A tryptophan on a strand, in a site made up largely of loops, is the most distinctive residue on this face of the target, a GIY-YIG nuclease family protein from Kingella. Every structure here is computed, and every effect on binding is a prediction drawn from those structures, with nothing measured.

The target's sequence: MSNPTDIKTVKLIYPQIYAYRLPEMPDKNGWIKIGYTERKNADERIKEQTHTAAVRLNYDKLWAEPAKFRDSDEWFKDKQLHAYLRKIKHIQQAEDKSEWFYYNGNPEHAQRHFQDFIQRDYSQ

The starting design, a 63-residue helical minibinder: NMSKKEFREKVYEIMSDYFKEDGKITAQADNYTLAEREELEKKNYKKSAKRLEKLVEEYKKSQ

Predicted complex (target, then binder):
Amino acid sequence: MSNPTDIKTVKLIYPQIYAYRLPEMPDKNGWIKIGYTERKNADERIKEQTHTAAVRLNYDKLWAEPAKFRDSDEWFKDKQLHAYLRKIKHIQQAEDKSEWFYYNGNPEHAQRHFQDFIQRDYSQ
Amino acid sequence: NMSKKEFREKVYEIMSDYFKEDGKITAQADNYTLAEREELEKKNYKKSAKRLEKLVEEYKKSQ
């Protein structure tokens, strides 16, 4: 008689780091949201943050990429990346430790910093 | 007698509060189960949506 309590759970997740900005919000001028999702489509997560029934904020998705180190092939989460970004000279995280980082008029630097991070395993 | 500019500024204020709270939930995600985090995120969304609905009603009333 087989054991009926042998349960297999399969959950497909897609760990990603995504980055976007909100050109319509004055207090977010120069700021980039750098977040983490396990959803297949990062835009679904971003829309949860920017779209309501009453208001839809236009967002500018800068990139969405696997949260995976190239050399070790290990997955990581936003906490590790955020710790790395806080160490970069001239990069400021929001004072409330939210996922907002100040890049001023150079949003492309965020993707370069991300690529540098995943190129070398800085998760110590 | 809320102006169009004042209405827009209040919308941005509500959305700024939403992102601030969303960031706090995310920064403390290690302290929550997945279900707890999703509930906090849902509450934050509903609170902000309700604030926006009330603001729209207030704006219409002042016209």
């Amino acid at each position: 008689m087989s054991n009926p309590t042998d349960i297999k759970t399969v959950k497909l997740i897609y760990p990603q780091i995504y980055a976007y900005r909100l050109p319509e919000m004055p207090d977010k001028n120069g700021w980039i949201k750098i977040g983490y999702t396990e959803r297949k489509n990062a835009d679904e997560r971003i829309k949860e943050q920017t779209h309501t029934a009453a208001v839809r904020l236009n967002y500018d998705k800068l990139w969405a990429e696997p949260a995976k180190f190239r050399d070790s092939d290990e997955w990581f989460k936003d906490k590790q990346l955020h710790a790395y970004l806080r160490k970069i000279k001239h990069i400021q995280q929001a004072e409330d430790k939210s996922e907002w980082f100040y890049y001023n008029g150079n949003p492309e630097h965020a993707q370069r910093h991300f690529q540098d991070f995943i190129q070398r395993d800085y998760s110590q | 007698n809320m102006s169009k500019k004042e209405f827009r500024e209040k919308v941005y204020e509500i959305m700024s509060d939403y992102f601030k709270e969303d960031g706090k939930i995310t920064a403390q995600a290690d302290n929550y189960t997945l279900a707890e985090r999703e509930e906090l995120e849902k509450k934050n969304y509903k609170k902000s949506a309700k604030r926006l609905e009330k603001l729209v009603e207030e704006y219409k009333k002042s016209q």

Each step makes replacements in the incumbent, the best binder so far, and is judged against it.

Is tyrosine 45 to proline predicted to undermine the starting design? Yes, it does worse, and the start remains the incumbent. Neither version docks convincingly, so contacts offer no explanation, though proline generally disrupts helices and this position lies in the binder's second helix.

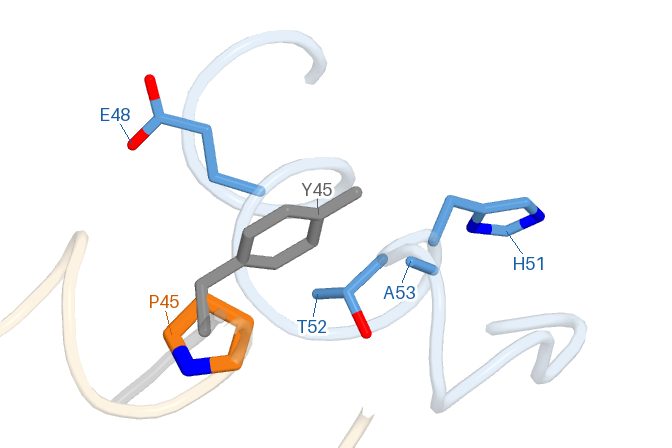
Tyrosine 45 to proline near the target's Glu48, His51, Thr52 and Ala53, with the old side chain gray, the new one orange and target residues blue, as in all close-ups. Dashes in these pictures mark polar contacts in a single prediction; some don't hold up in repeat predictions, and the text doesn't count them.

Is threonine 26 to glutamate, in the first helix, likely to hurt the interaction? No, it should help, and it becomes the incumbent. A credible pose emerges, with Glu26 forming a salt bridge to the target's Lys33 and a hydrogen bond to the backbone of its Glu99. These apparently outweigh lying against Glu99, which is also negative.

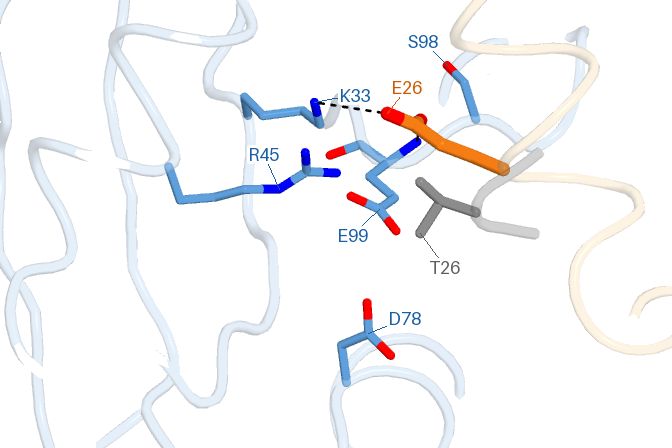
Threonine 26 to glutamate, with the target's Lys33, Arg45, Ser98 and Glu99.

Is the leucine 52 to glutamine variant a stronger binder? Yes, it is predicted to be, and it takes over. On the second helix, leucine rested against the target's Thr52 and Val55. Glutamine keeps the valine contact and hydrogen-bonds to that threonine and the backbone of Ala54. The binder's Phe19 also reaches the target's Lys28, so the gain may not be purely local.

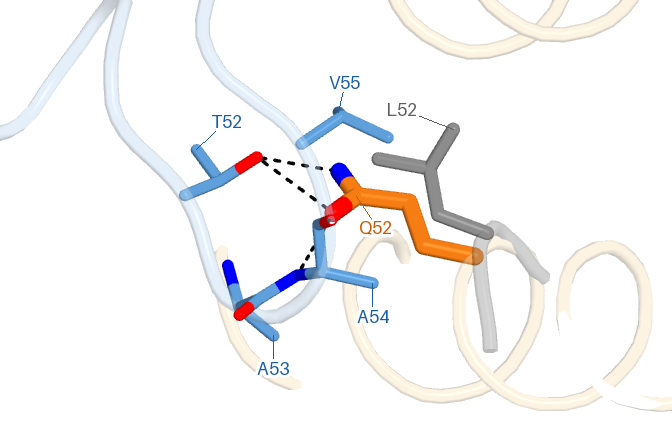
Leucine 52 to glutamine, with the target's Thr52, Ala54 and Val55.

With leucine 34 to glutamine, does the binder hold on as well as before? No, its predicted hold is weaker, and the incumbent stays. This second-helix leucine only grazed the target's Glu38, and glutamine finds no lasting partner. The cost may be indirect: the binder's Tyr12 gains the target's Met25, but its Phe19 leaves Lys28 and its Glu26 leaves Ser98.

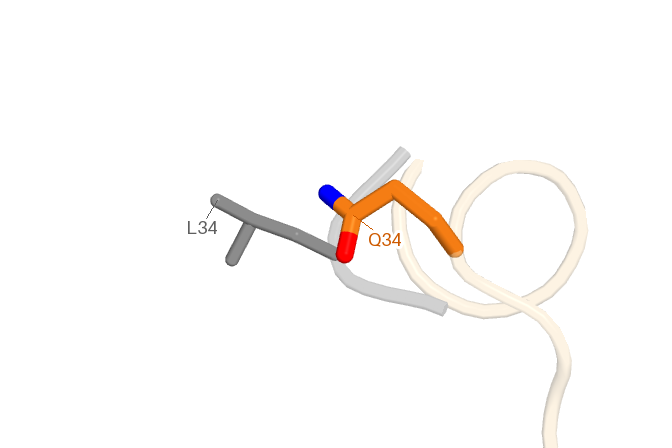
Leucine 34 to glutamine, with the old binder laid onto the new pose and no target residue near enough to draw.

Does tyrosine 45 to aspartate undermine the incumbent? Yes, severely in the prediction, and it is discarded. The tyrosine lay against the target's Thr52 and hydrogen-bonded to the backbone of Ala53. With aspartate, no reliable pose remains. A short, charged side chain probably cannot cover this loop as the ring does.

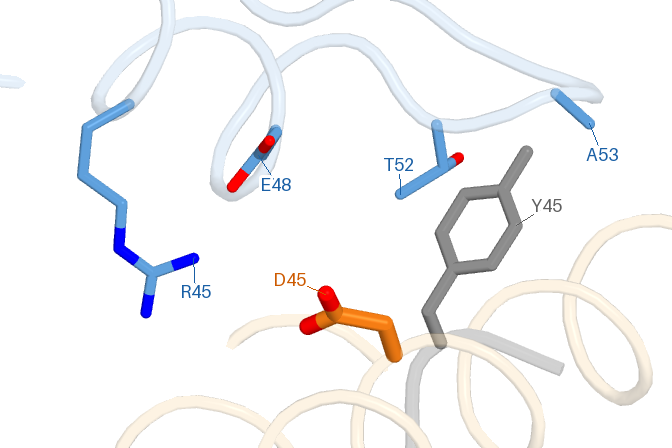
Tyrosine 45 to aspartate, with the target's Arg45, Glu48, Thr52 and Ala53.

Would arginine 37 to glutamine be expected to hurt the interaction? Yes, it likely does, so arginine stays. From the second helix, it formed a salt bridge with the target's Glu99 while sitting near the target's positive Arg45. Glutamine makes no persistent contact, suggesting that the bridge is worth more than relief from the repulsion.

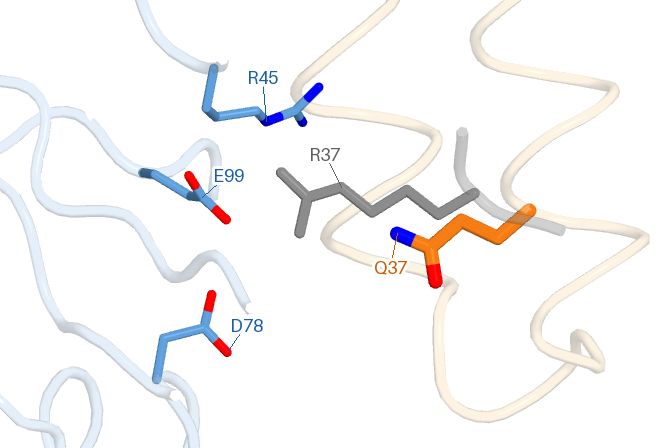
Arginine 37 to glutamine, with the target's Arg45, Asp78 and Glu99.

Do glutamate 26 to serine and arginine 37 to methionine make a stronger binder? No, the predicted binding is much weaker, and the pair is dropped. Serine hydrogen-bonds to the target's Glu99 but gives up the bridge to Lys33, while methionine gives up the bridge to Glu99. Losing both charges plausibly explains the fall, though their shares cannot be separated.

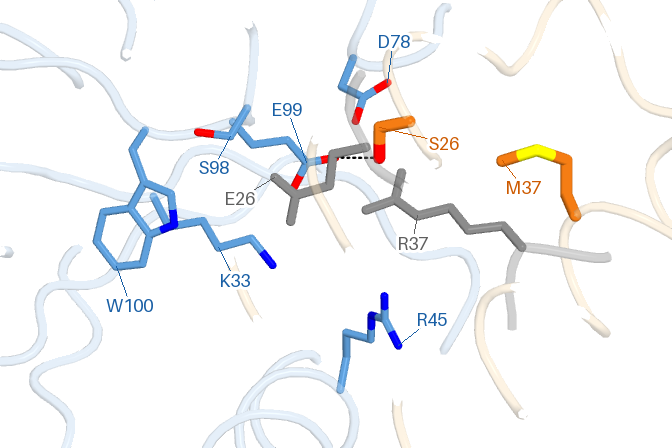
Glutamate 26 to serine and arginine 37 to methionine, with the target's Lys33, Arg45 and Glu99.

Does the methionine 15 to phenylalanine variant hold on as well? Yes, and better by prediction, making it the incumbent. On the first helix, methionine touched the target's Met25 and Leu57. The ring keeps those and adds Thr50 and Val55, apparently filling this largely nonpolar patch more fully. The binder's Ala49 also meets the target's Thr52, although its Tyr45 loses the bond to Ala53.

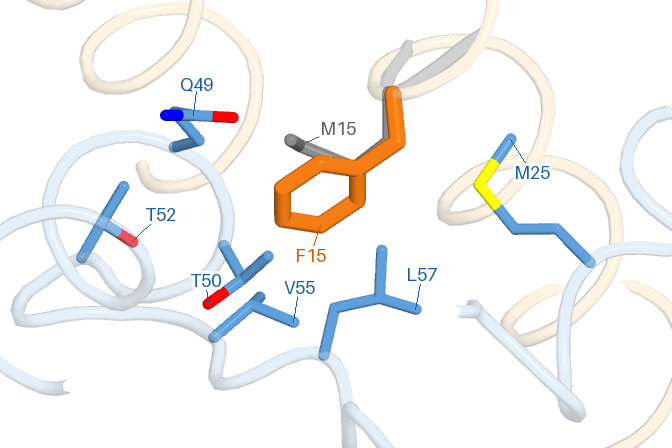
Methionine 15 to phenylalanine, with the target's Met25, Thr50, Val55 and Leu57.

Does phenylalanine 19 to asparagine undermine that interface? Yes, the computed loss is large, and the incumbent stands. One helical turn from Phe15, this ring nestled among the target's Leu22, Met25, Lys28, Gln49 and Trp100. Asparagine leaves the binder without a dependable pose, presumably being too small and polar for that pocket.

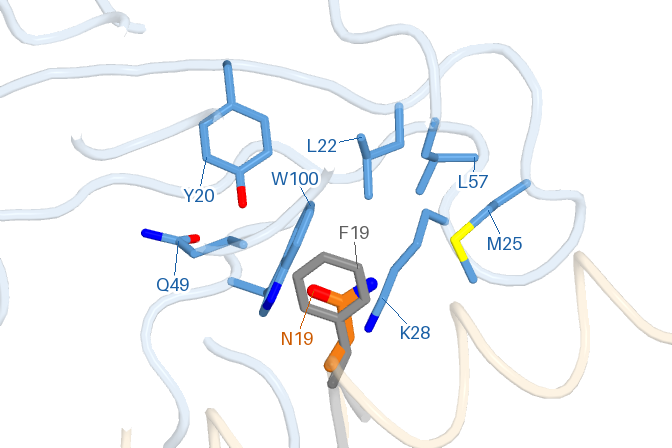
Phenylalanine 19 to asparagine, laid onto the earlier pose, with the target's Leu22, Met25, Lys28, Gln49 and Trp100.

Are glutamate 26 to lysine and aspartate 30 to proline likely to hurt? Yes, they are predicted to, and neither is kept. Lysine trades the bridge to the target's Lys33 for a place near its like-charged Arg45. Proline only brushes the target's Lys79, with which aspartate formed a salt bridge, and may strain the first helix. The binder's Arg37 also loses its bridge to Glu99. Either replacement could be responsible.

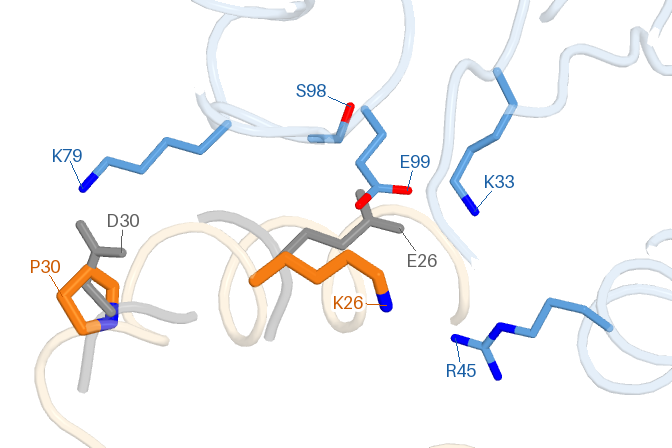
Glutamate 26 to lysine and aspartate 30 to proline, with the target's Lys33, Arg45, Lys79 and Glu99.

Is the phenylalanine 19 to methionine variant a stronger binder? No, it is modelled as far weaker and is set aside. Methionine still touches the target's Leu22 and Met25, but misses Lys28, Gln49 and Trp100. Being nonpolar seems insufficient here, and the pocket probably needs the breadth of a ring.

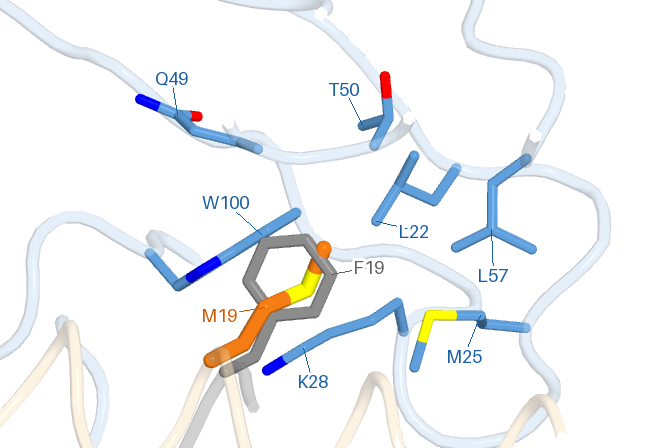
Phenylalanine 19 to methionine, with the target's Leu22, Met25, Lys28, Gln49 and Trp100.

With phenylalanine 19 to leucine and glutamate 26 to leucine, does the binder keep its hold? No, the predicted hold is far poorer, so the incumbent remains. The ring beside the target's Trp100 and the charge facing its Lys33 are both removed, and no convincing pose survives. This fits earlier results at both positions without isolating either leucine.

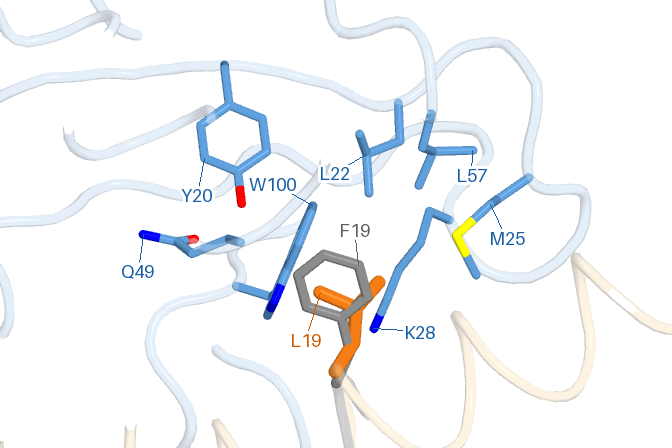
Phenylalanine 19 to leucine, laid onto the earlier pose, with the target's Leu22, Met25 and Trp100.

Do glutamate 38 to aspartate and glutamine 52 to leucine undermine the incumbent? No, they are predicted to build on it, and both carry forward. The binder's position 38, on the second helix, has no stable target contact either way. Leucine rests on the target's Thr52 and Val55 without glutamine's hydrogen bond, and the binder's Phe15 loses Val55. The contacts do not explain the gain. Since glutamine won earlier, the preference at 52 may depend on its surroundings, or the aspartate may be responsible.

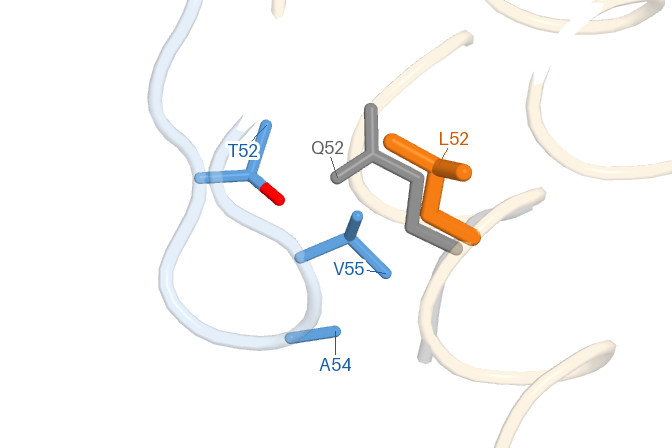
Glutamine 52 to leucine, with the target's Thr52, Ala54 and Val55.

Should phenylalanine 15 to leucine with glutamate 26 to leucine hurt the interaction? Yes, the expected harm is large, and both are rejected. The ring covered the target's Met25, Thr50 and Leu57, while the glutamate engaged Lys33, Ser98 and Glu99. Without them, the binder has no trustworthy pose, and the blame cannot be divided.

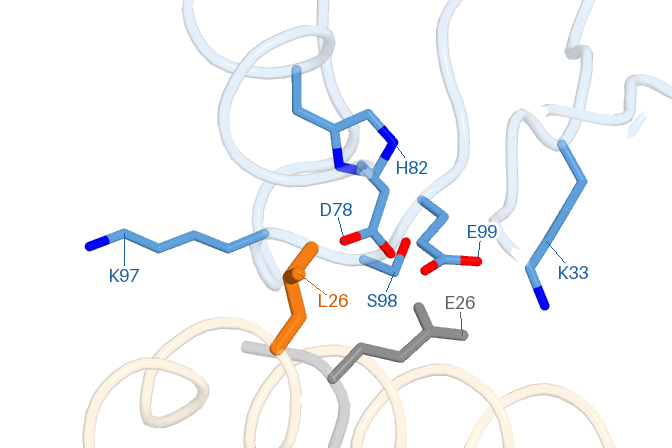
Glutamate 26 to leucine, with the target's Lys33, Ser98 and Glu99.

Does phenylalanine 15 to methionine give a stronger binder? No, a much weaker one in the prediction, so phenylalanine stays. Methionine retains the target's Met25 and Leu57 but not Thr50. The binder's Phe19 shifts from Met25 to Leu57, its Tyr45 loses a hydrogen bond to the backbone of His51, and its Ala49 leaves Thr52. The ring at 15 thus seems to seat both helices.

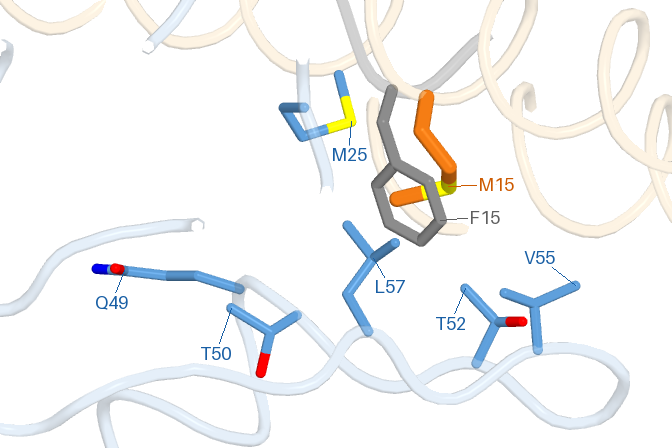
Phenylalanine 15 to methionine, with the target's Met25, Thr50 and Leu57.

After alanine 27 to valine and glutamate 41 to lysine, does the binder hold on as well? No, far less well as modelled, and the incumbent is unchanged. Alanine, on the first helix, sat against the target's Lys97, and glutamate, on the second, bridged to its Arg45. The variant has no credible pose. Crowding by valine, repulsion of lysine, or both could be the cause.

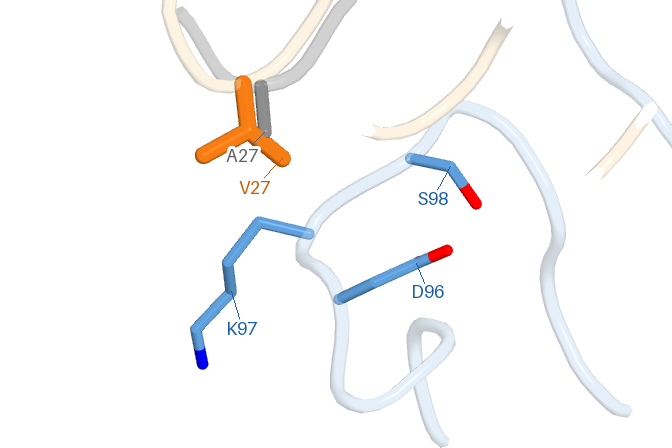
Alanine 27 to valine, laid onto the earlier pose, with the target's Asp96, Lys97 and Ser98.

Do aspartate 22 to glutamine and leucine 34 to serine undermine the incumbent? No, predicted binding improves, and both are adopted. On the first helix, glutamine surrenders aspartate's salt bridge to the target's Lys33 and just grazes its Arg45. Neither leucine nor serine at 34 keeps a steady target contact. The contacts leave this gain unexplained, and neither replacement can be credited alone.

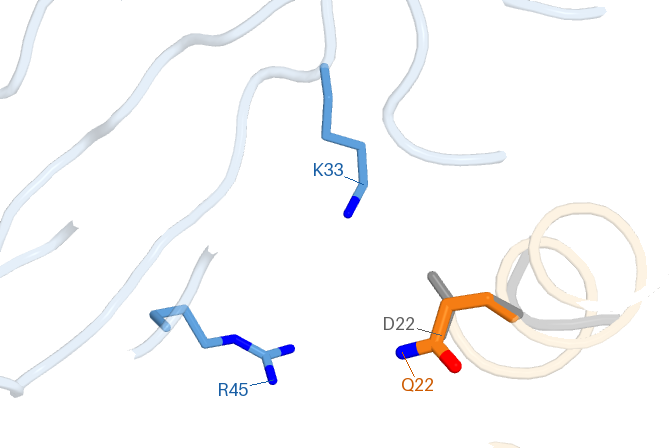
Aspartate 22 to glutamine, with the target's Lys33 and Arg45.

That variant is the best overall, with a confidently modelled interface and far better predicted binding than the start. It carries Phe15, Gln22, Glu26, Ser34 and Asp38, with position 52 back at leucine.

Its sequence: NMSKKEFREKVYEIFSDYFKEQGKIEAQADNYTSAERDELEKKNYKKSAKRLEKLVEEYKKSQ

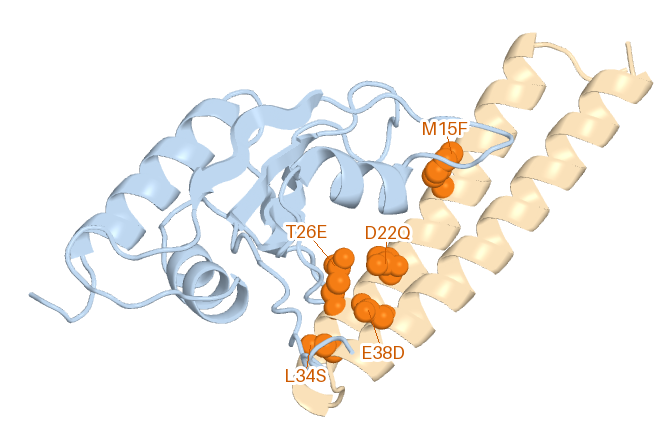
The final complex, with the target pale blue, the binder pale orange and side chains that differ from the start as orange spheres.

The predictions favor, above all, aromatic rings at binder positions 15 and 19: one phenylalanine over the target's Met25, Thr50 and Leu57, the other in the pocket lined by Leu22, Met25 and Trp100. The binder's Tyr12 extends this patch, while its Tyr45, Ala49 and Leu52 cover the target's loop around Thr52. Position 52 accepts leucine or glutamine.

Around that core, the predictions favor matched charges: binder Glu26 facing target Lys33, and binder Arg37 facing target Glu99. Binder Asp30 and Glu41 likewise pair with target Lys79 and Arg45, though they were changed only alongside other residues. Not every salt bridge appears necessary, since the one from binder position 22 was given up in an improving step. The changes to avoid are replacing the rings at 15, 19 or 45 with smaller side chains, even methionine at the first two, removing the charges at 26 or 37, and probably putting proline into either helix.